Q: A proline stands out in one loop of this site, on a PIN domain-containing protein from Cyanobacteriota. The target's sequence is: MYLLDTDHLTILERGGQDAQILLARLSNINPNEVVATTIVTYEEQTRGWLSFMAKSRSLEAQVEAYQKLQQHIVNFCSIPVIGFETPAAAIFQNLKKTYPRLGPMDLKIAAIVIANNATLLTRNMSDFSKIKDLKAEDWTINSP
The starting minibinder, 64 residues long, is: MPPPSEGEAYMAAFKLMLAGARFVRSGSPRDRDEFIRTAEEAFFIVSGDPELRDILERFVDRLR

Modelled complex:
């Protein structure tokens, strides 16, 4: 099971060489492996779109902002989402005690990943690599 | 109609991969129909990007 973080989904939405590297690696995964994202990633992206909408002052900018929000819903209809459930909540409580300086959203993502015995796909290796028992990888760069 | 953005093409390709993998895992008629529908959309969207089209063709061939 592979769980995409916000940055990996954003790279696919943007395109470019990073997106090509990521997509080529995703295409080589065994089809029996689950590829998904977390409910916390969905929350982060939703907050980003709501903030963008709040900054759209003209009616023309609002039309564009609502179209992007609608596309956000459409994309998540196709992407499996892993929930924040009781096993992950218990892991999160322990992670918060062990890593009090890491952000609570990152710790919730980590808890979901650990609870599902998954690998997190993220560019934020500086924070996630600190968490023991968390498998985290960056698939947007070439791995030698 | 304006050509799809590069990001739209990559998202369409990603959605096809998700639908294909779901069909492989379930084998259900519903997931097969969703995979076929998603493939029709994805190949239309990526028609102007030979590298991305090649990635998708190889992916679909691996599912057979």
């Amino acid at each position: 099971m592979y769980l995409l973080d916000t940055d990996h989904l954003t790279i696919l939405e943007r395109g470019g060489q990073d997106a090509q590297i990521l997509l080529a690696r995703l295409s080589n995964i065994n089809p029996n492996e689950v590829v998904a994202t977390t409910i916390v990633t969905y929350e982060e992206q939703t907050r980003g779109w709501l903030s963008f909408m709040a900054k759209s002052r003209s009616l023309e900018a609002q039309v564009e902002a609502y179209q992007k929000l609608q596309q956000h819903i459409v994309n998540f209809c196709s992407i499996p989402v892993i929930g924040f459930e009781t096993p992950a909540a218990a892991i999160f409580q322990n992670l918060k005690k062990t890593y009090p300086r890491l952000g609570p959203m990152d710790l919730k993502i980590a808890a979901i990943v650990i609870a599902n015995n998954a690998t997190l796909l993220t560019r934020n290796m500086s924070d996630f690599s600190k968490i023991k028992d968390l498998k985290a990888e960056d698939w947007t760069i070439n791995s030698p | 109609m304006p050509p799809p953005s590069e990001g739209e093409a990559y998202m369409a390709a990603f959605k096809l991969m998700l639908a294909g993998a779901r069909f492989v895992r379930s084998g259900s008629p519903r997931d097969r129909d969703e995979f076929i529908r998603t493939a029709e959309e994805a190949f239309f969207i990526v028609s102007g990007d030979p590298e991305l089209r090649d990635i998708l063709e190889r992916f679909v061939d691996r599912l057979r």
How does it meet that proline and its surroundings?

A: The binder's A21, V24 and L63 gather around that proline, target P31. Binder helix 1 supplies most of the interface, setting F14 against the target's hydrophobic L4, L12, L26, V35 and I79, while helix 3 runs along the target helix bearing Q20, A24 and S27. All structures and outcomes here are computed, with no measurements behind them.

Q: How does the binder swap E51L stack up against the starting design?

A: Roughly level in predicted binding, so the start remains the incumbent, the design to beat. On helix 3, E51 hydrogen-bonds to target Q20. Leucine rests against Q20 instead, and binder L52 loses touch with target L23. That hydrogen bond appears dispensable.

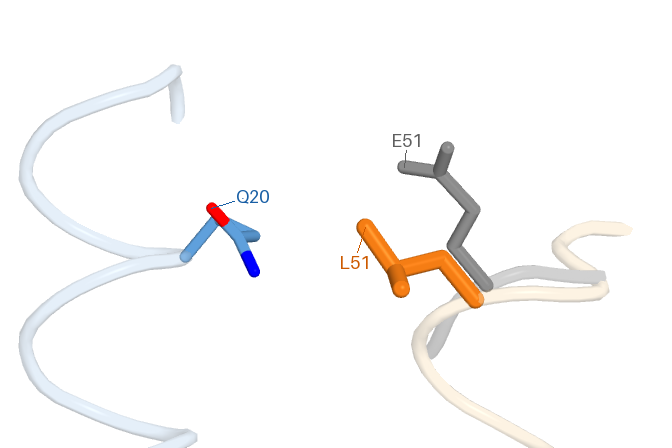
E51L is shown beside target Q20, with the old side chain gray, the new one orange and target residues blue. Throughout, dashed lines are the polar contacts of just the one model drawn; only those that persist from model to model count as bonds in the text.

Q: Is the M17Y variant worth pursuing?

A: No, it is predicted to bind far worse. On helix 1, M17 lies against target L23, L26 and S27. Tyrosine trades L23 for V35, and binder R25 loses its hydrogen bond to the backbone of target E33. The rigid ring is probably too bulky for this spot.

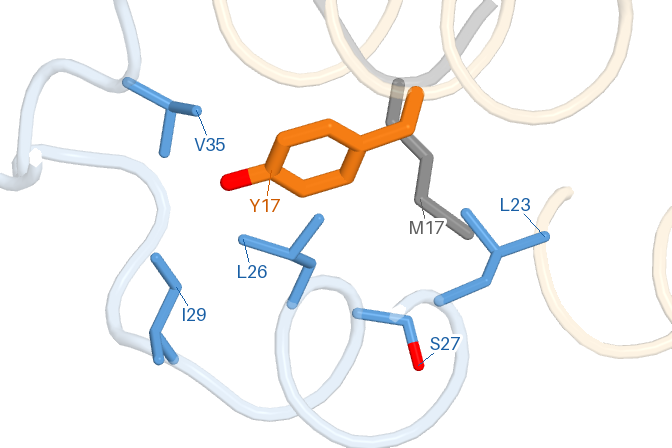
M17Y is shown with target L23, L26, S27, I29 and V35.

Q: Does K15F retain less affinity than the incumbent?

A: No, its predicted affinity is about the same, and lysine stays. K15, on helix 1, touches target N75 and S78 and hydrogen-bonds to N75. Phenylalanine gives up the bond but also reaches target I79, so added hydrophobic contact may offset the loss.

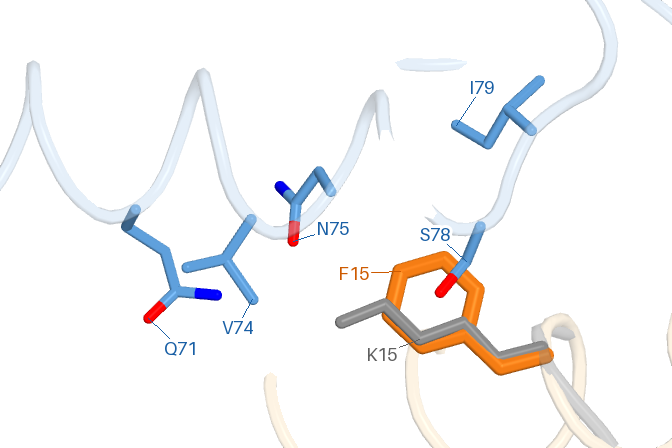
K15F is shown with target Q71, V74, N75, S78 and I79.

Q: Is I55A likely to strengthen binding?

A: No, it is expected to weaken it. I55 on helix 3 leans on target A24, whereas alanine makes no lasting contact. Binder E51 also loses its hydrogen bond to target Q20, while L52 and R62 stop packing against target L23 and N28, respectively. Isoleucine's bulk seems to help seat the whole helix.

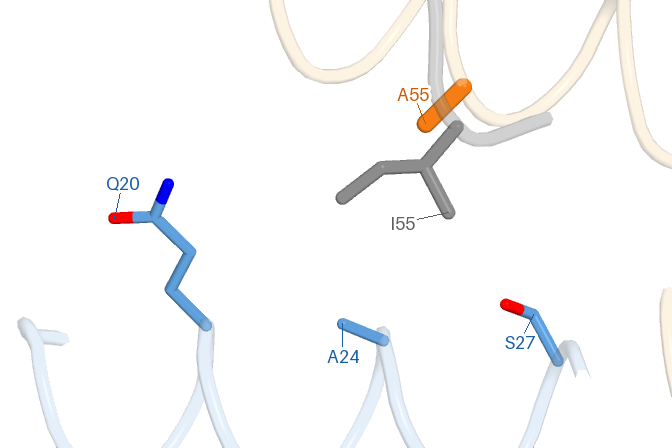
I55A is shown with target Q20, A24 and S27.

Q: How does F59W compare with the incumbent?

A: About level in the predictions, so it is not adopted. Either ring on helix 3 lies against target S27. The larger tryptophan finds no new partner, and target P31 loses its contact with binder A21 and its backbone hydrogen bond with binder R25, apparently at little cost.

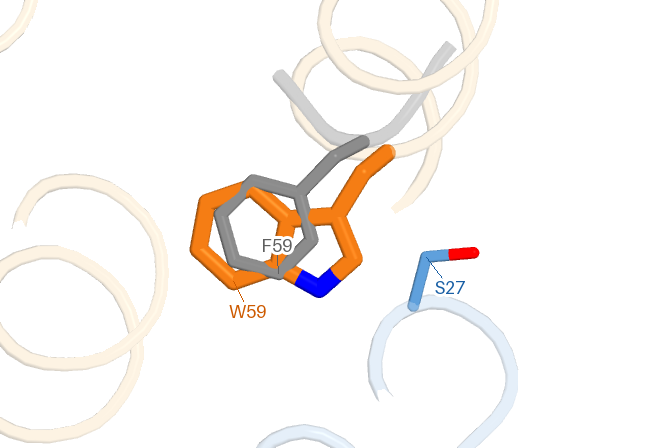
F59W is shown beside target S27.

Q: Is M11K worth taking further?

A: No, its modelled binding is worse. From helix 1, M11 reaches target L12, E13 and N75, of which lysine keeps only E13. Binder K15 also lets go of target N75, and F14 of target L4. A positive charge near glutamate apparently cannot replace methionine's nonpolar packing.

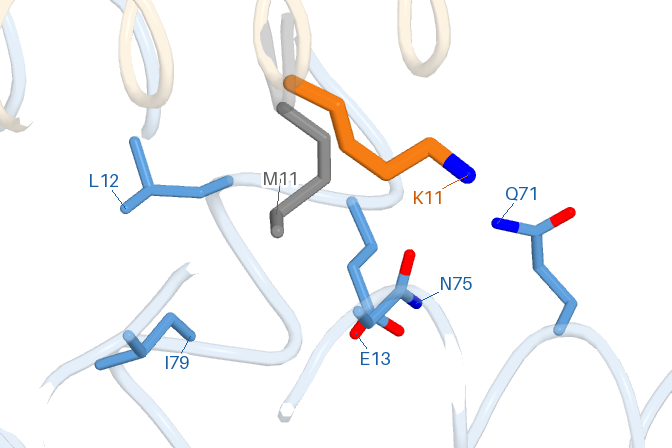
M11K is shown with target L12, E13, Q71, N75 and I79.

Q: Does M17I hold less affinity than the incumbent?

A: No, it is predicted to hold more, and it becomes the incumbent. Isoleucine touches target L23, L26 and S27 just as methionine does, so the contacts don't explain the gain. A compact, less flexible side chain may sacrifice less freedom on binding.

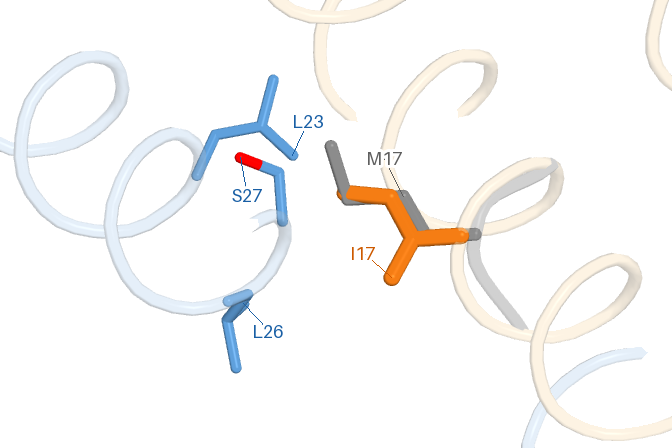
M17I is shown with target L23, L26 and S27.

Q: With I17 in place, is A21L likely to strengthen binding?

A: No, it is predicted to be neutral, so alanine stays. A21 on helix 1 touches target P31, and leucine adds I29 and V35. Binder F14 gains target L9 and binder R62 bonds to the I29 backbone, but binder R25 loses its bond to target E33. These changes may cancel out.

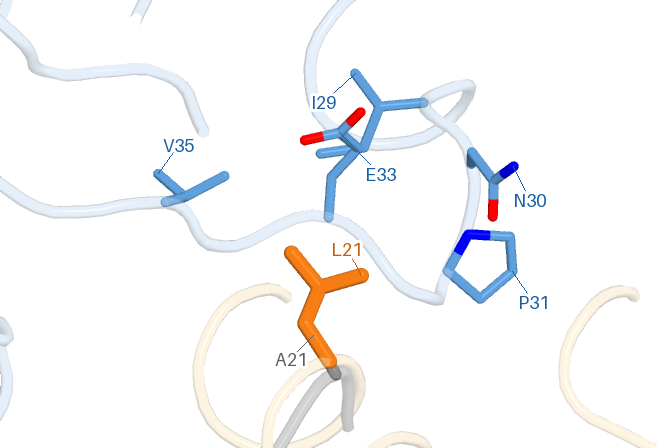
A21L is shown with target I29, N30, P31, E33 and V35.

Q: Where does G7A stand against the incumbent?

A: Behind it in predicted binding. G7 on helix 1 only grazes the target stretch from L12 to G15, while alanine presses on R14. The chains may approach so closely here that even a methyl group gets in the way.

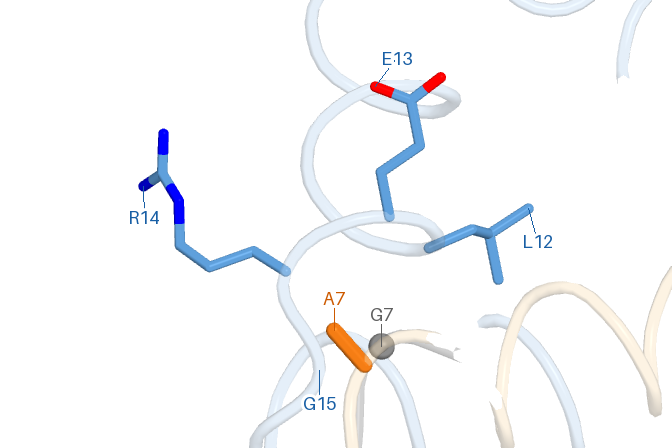
G7A is shown with target L12, E13, R14 and G15.

Q: Is the L18Y variant worth pursuing?

A: No, its computed binding is far worse. L18 on helix 1 nestles against target V35, I79 and P80, and tyrosine keeps only P80. Binder K15 also stops packing against target N75, and L63 against target P31. This hydrophobic patch seems ill suited to a long ring with a polar tip.

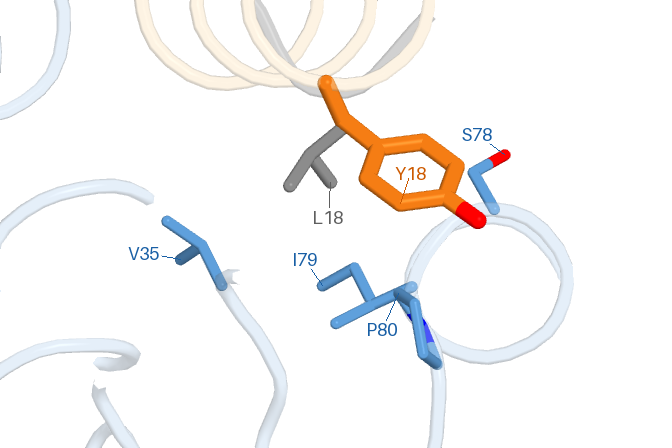
L18Y is shown with target V35, S78, I79 and P80.

Q: Does M11V retain less affinity than the incumbent?

A: Yes, it is predicted to retain less. Valine touches target E13 and N75, as M11 does in this incumbent, but its neighbours shift. Binder K15 moves its hydrogen bond from target N75 to the V74 backbone and leaves S78. Binder L18 loses target P80, though F14 gains target F76. Together with M11K, this suggests the position needs both length and nonpolar character.

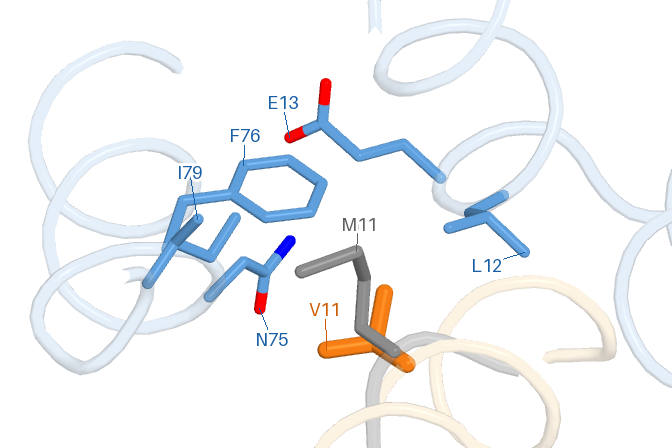
M11V is shown with target L12, E13, N75, F76 and I79.

Q: Is G7Y likely to tighten binding?

A: No, it is expected to loosen it. Tyrosine lies against target E13, R14 and G15, which glycine merely brushes. Since alanine also falls behind, the likely problem is having a side chain here at all.

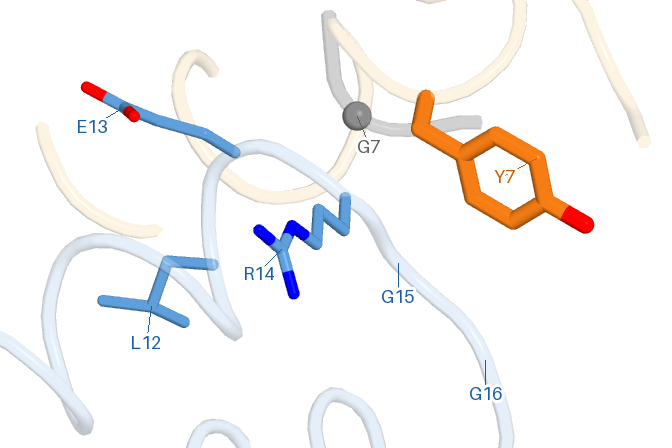
G7Y is shown with the target stretch from L12 to G16.

Q: How does I17R stack up?

A: Far behind the incumbent in predicted binding. Arginine replaces packing against target L23, L26 and S27 with hydrogen bonds to the backbone of L26 and N30. Binder F14 and V24 gain target L9 and N32, respectively, but A21 loses target P31 and R25 its bond to target E33. The new bonds probably cannot repay putting a large, charged group among leucines.

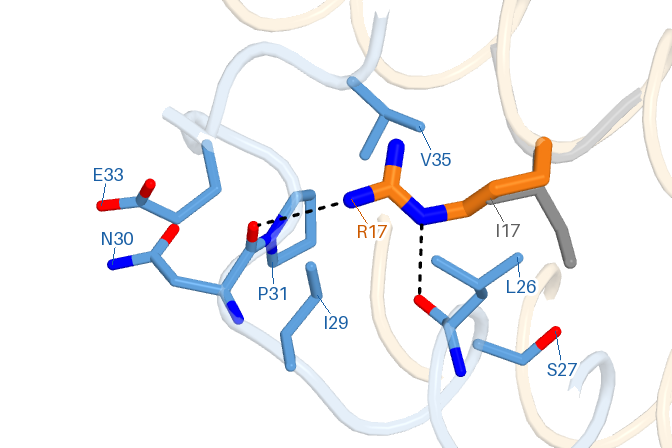
I17R is shown with target residues including L26, S27, N30, P31 and E33.

Q: Is Y10S worth following up?

A: Yes, it is predicted to bind better, making M17I+Y10S the incumbent. Y10 on helix 1 spreads over target G15, A19, Q20 and L23, while serine touches only L12. Binder G7 now forms a backbone-to-backbone hydrogen bond with target R14. Binder I17 and L52 lose target L23, and L52 picks up target Q20. Removing the ring may let the helix settle closer to the target's backbone.

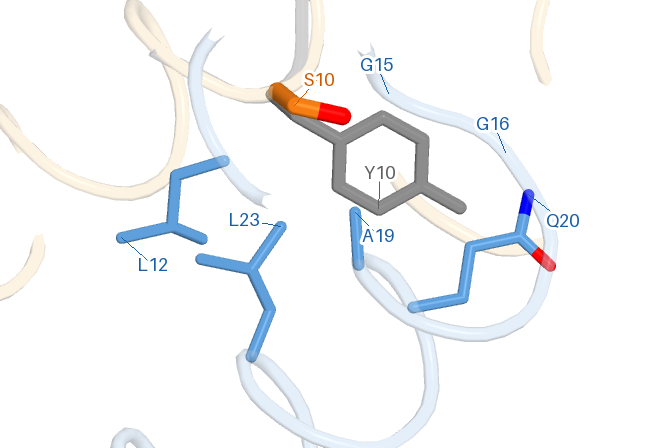
Y10S is shown with target L12, G15, G16, A19, Q20 and L23.

Q: Does E6Q hold less affinity than this new incumbent?

A: No, its modelled affinity is about equal, and glutamate stays. Early in helix 1, E6 touches target G15 and hydrogen-bonds to the G16 backbone. Glutamine keeps just the G15 contact, so neither the charge nor the bond looks essential.

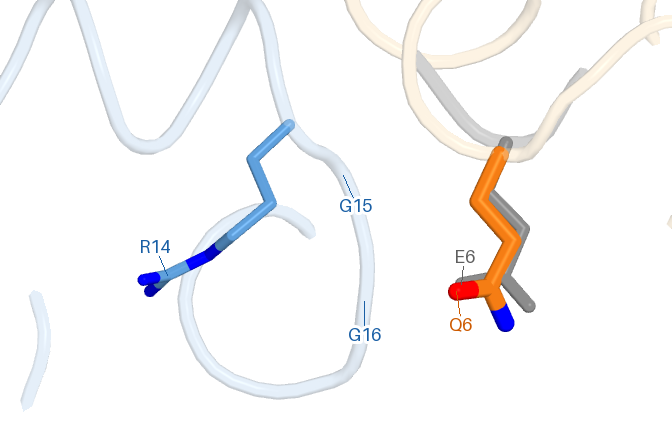
E6Q is shown with target R14, G15 and G16.

Q: Is K15F likely to strengthen binding on top of M17I+Y10S?

A: No, the prediction is again neutral, and the swap is left out. Phenylalanine still touches target N75 and S78, exchanging the N75 hydrogen bond for contact with I79. Binder S10 switches from touching target L12 to hydrogen-bonding with its backbone. The trade again seems even.

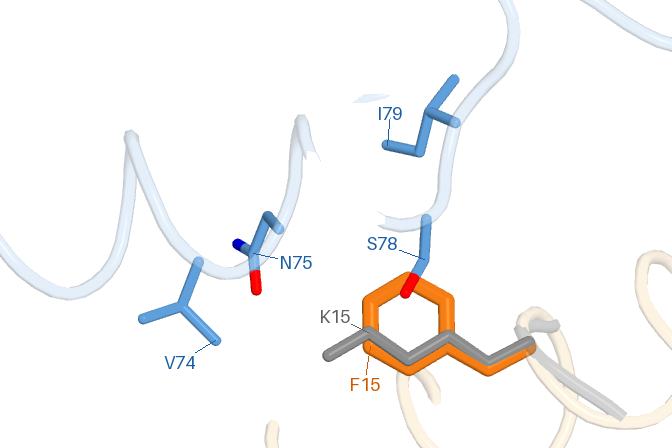
K15F is shown with target V74, N75, S78 and I79.

Q: Which design comes out best overall?

A: M17I+Y10S, which is predicted to bind far better than the start, with a confidently modelled interface. Its sequence is: MPPPSEGEASMAAFKLILAGARFVRSGSPRDRDEFIRTAEEAFFIVSGDPELRDILERFVDRLR

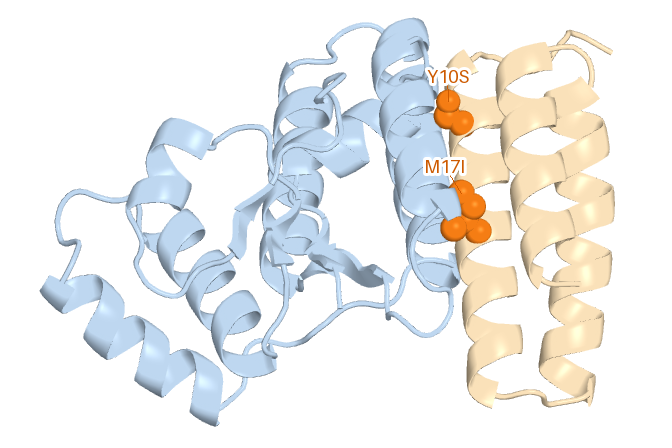
The whole final complex is shown with the target pale blue, the binder pale orange and the side chains changed by M17I+Y10S as orange spheres.

Q: So what does this target want from a binder?

A: The predictions favor a closely fitted hydrophobic face on binder helix 1: long, nonpolar methionine at 11, compact isoleucine at 17 and leucine at 18. These surround F14, which looks central from its contacts, though no variant tests it. Near the target's L12 to G15 stretch they favor small residues, glycine at 7 and serine at 10, which seem to let the backbones hydrogen-bond. On helix 3, position 55 appears to need enough bulk to reach target A24.

Binder positions 6, 15, 21, 51 and 59 tolerate the swaps tried, without predicted gain. The predictions argue against tyrosine at 17 or 18, positive charge at 11 or 17, shorter side chains at 11 or 55, and enlarging G7. On this surface, fit appears to matter more than extra contacts.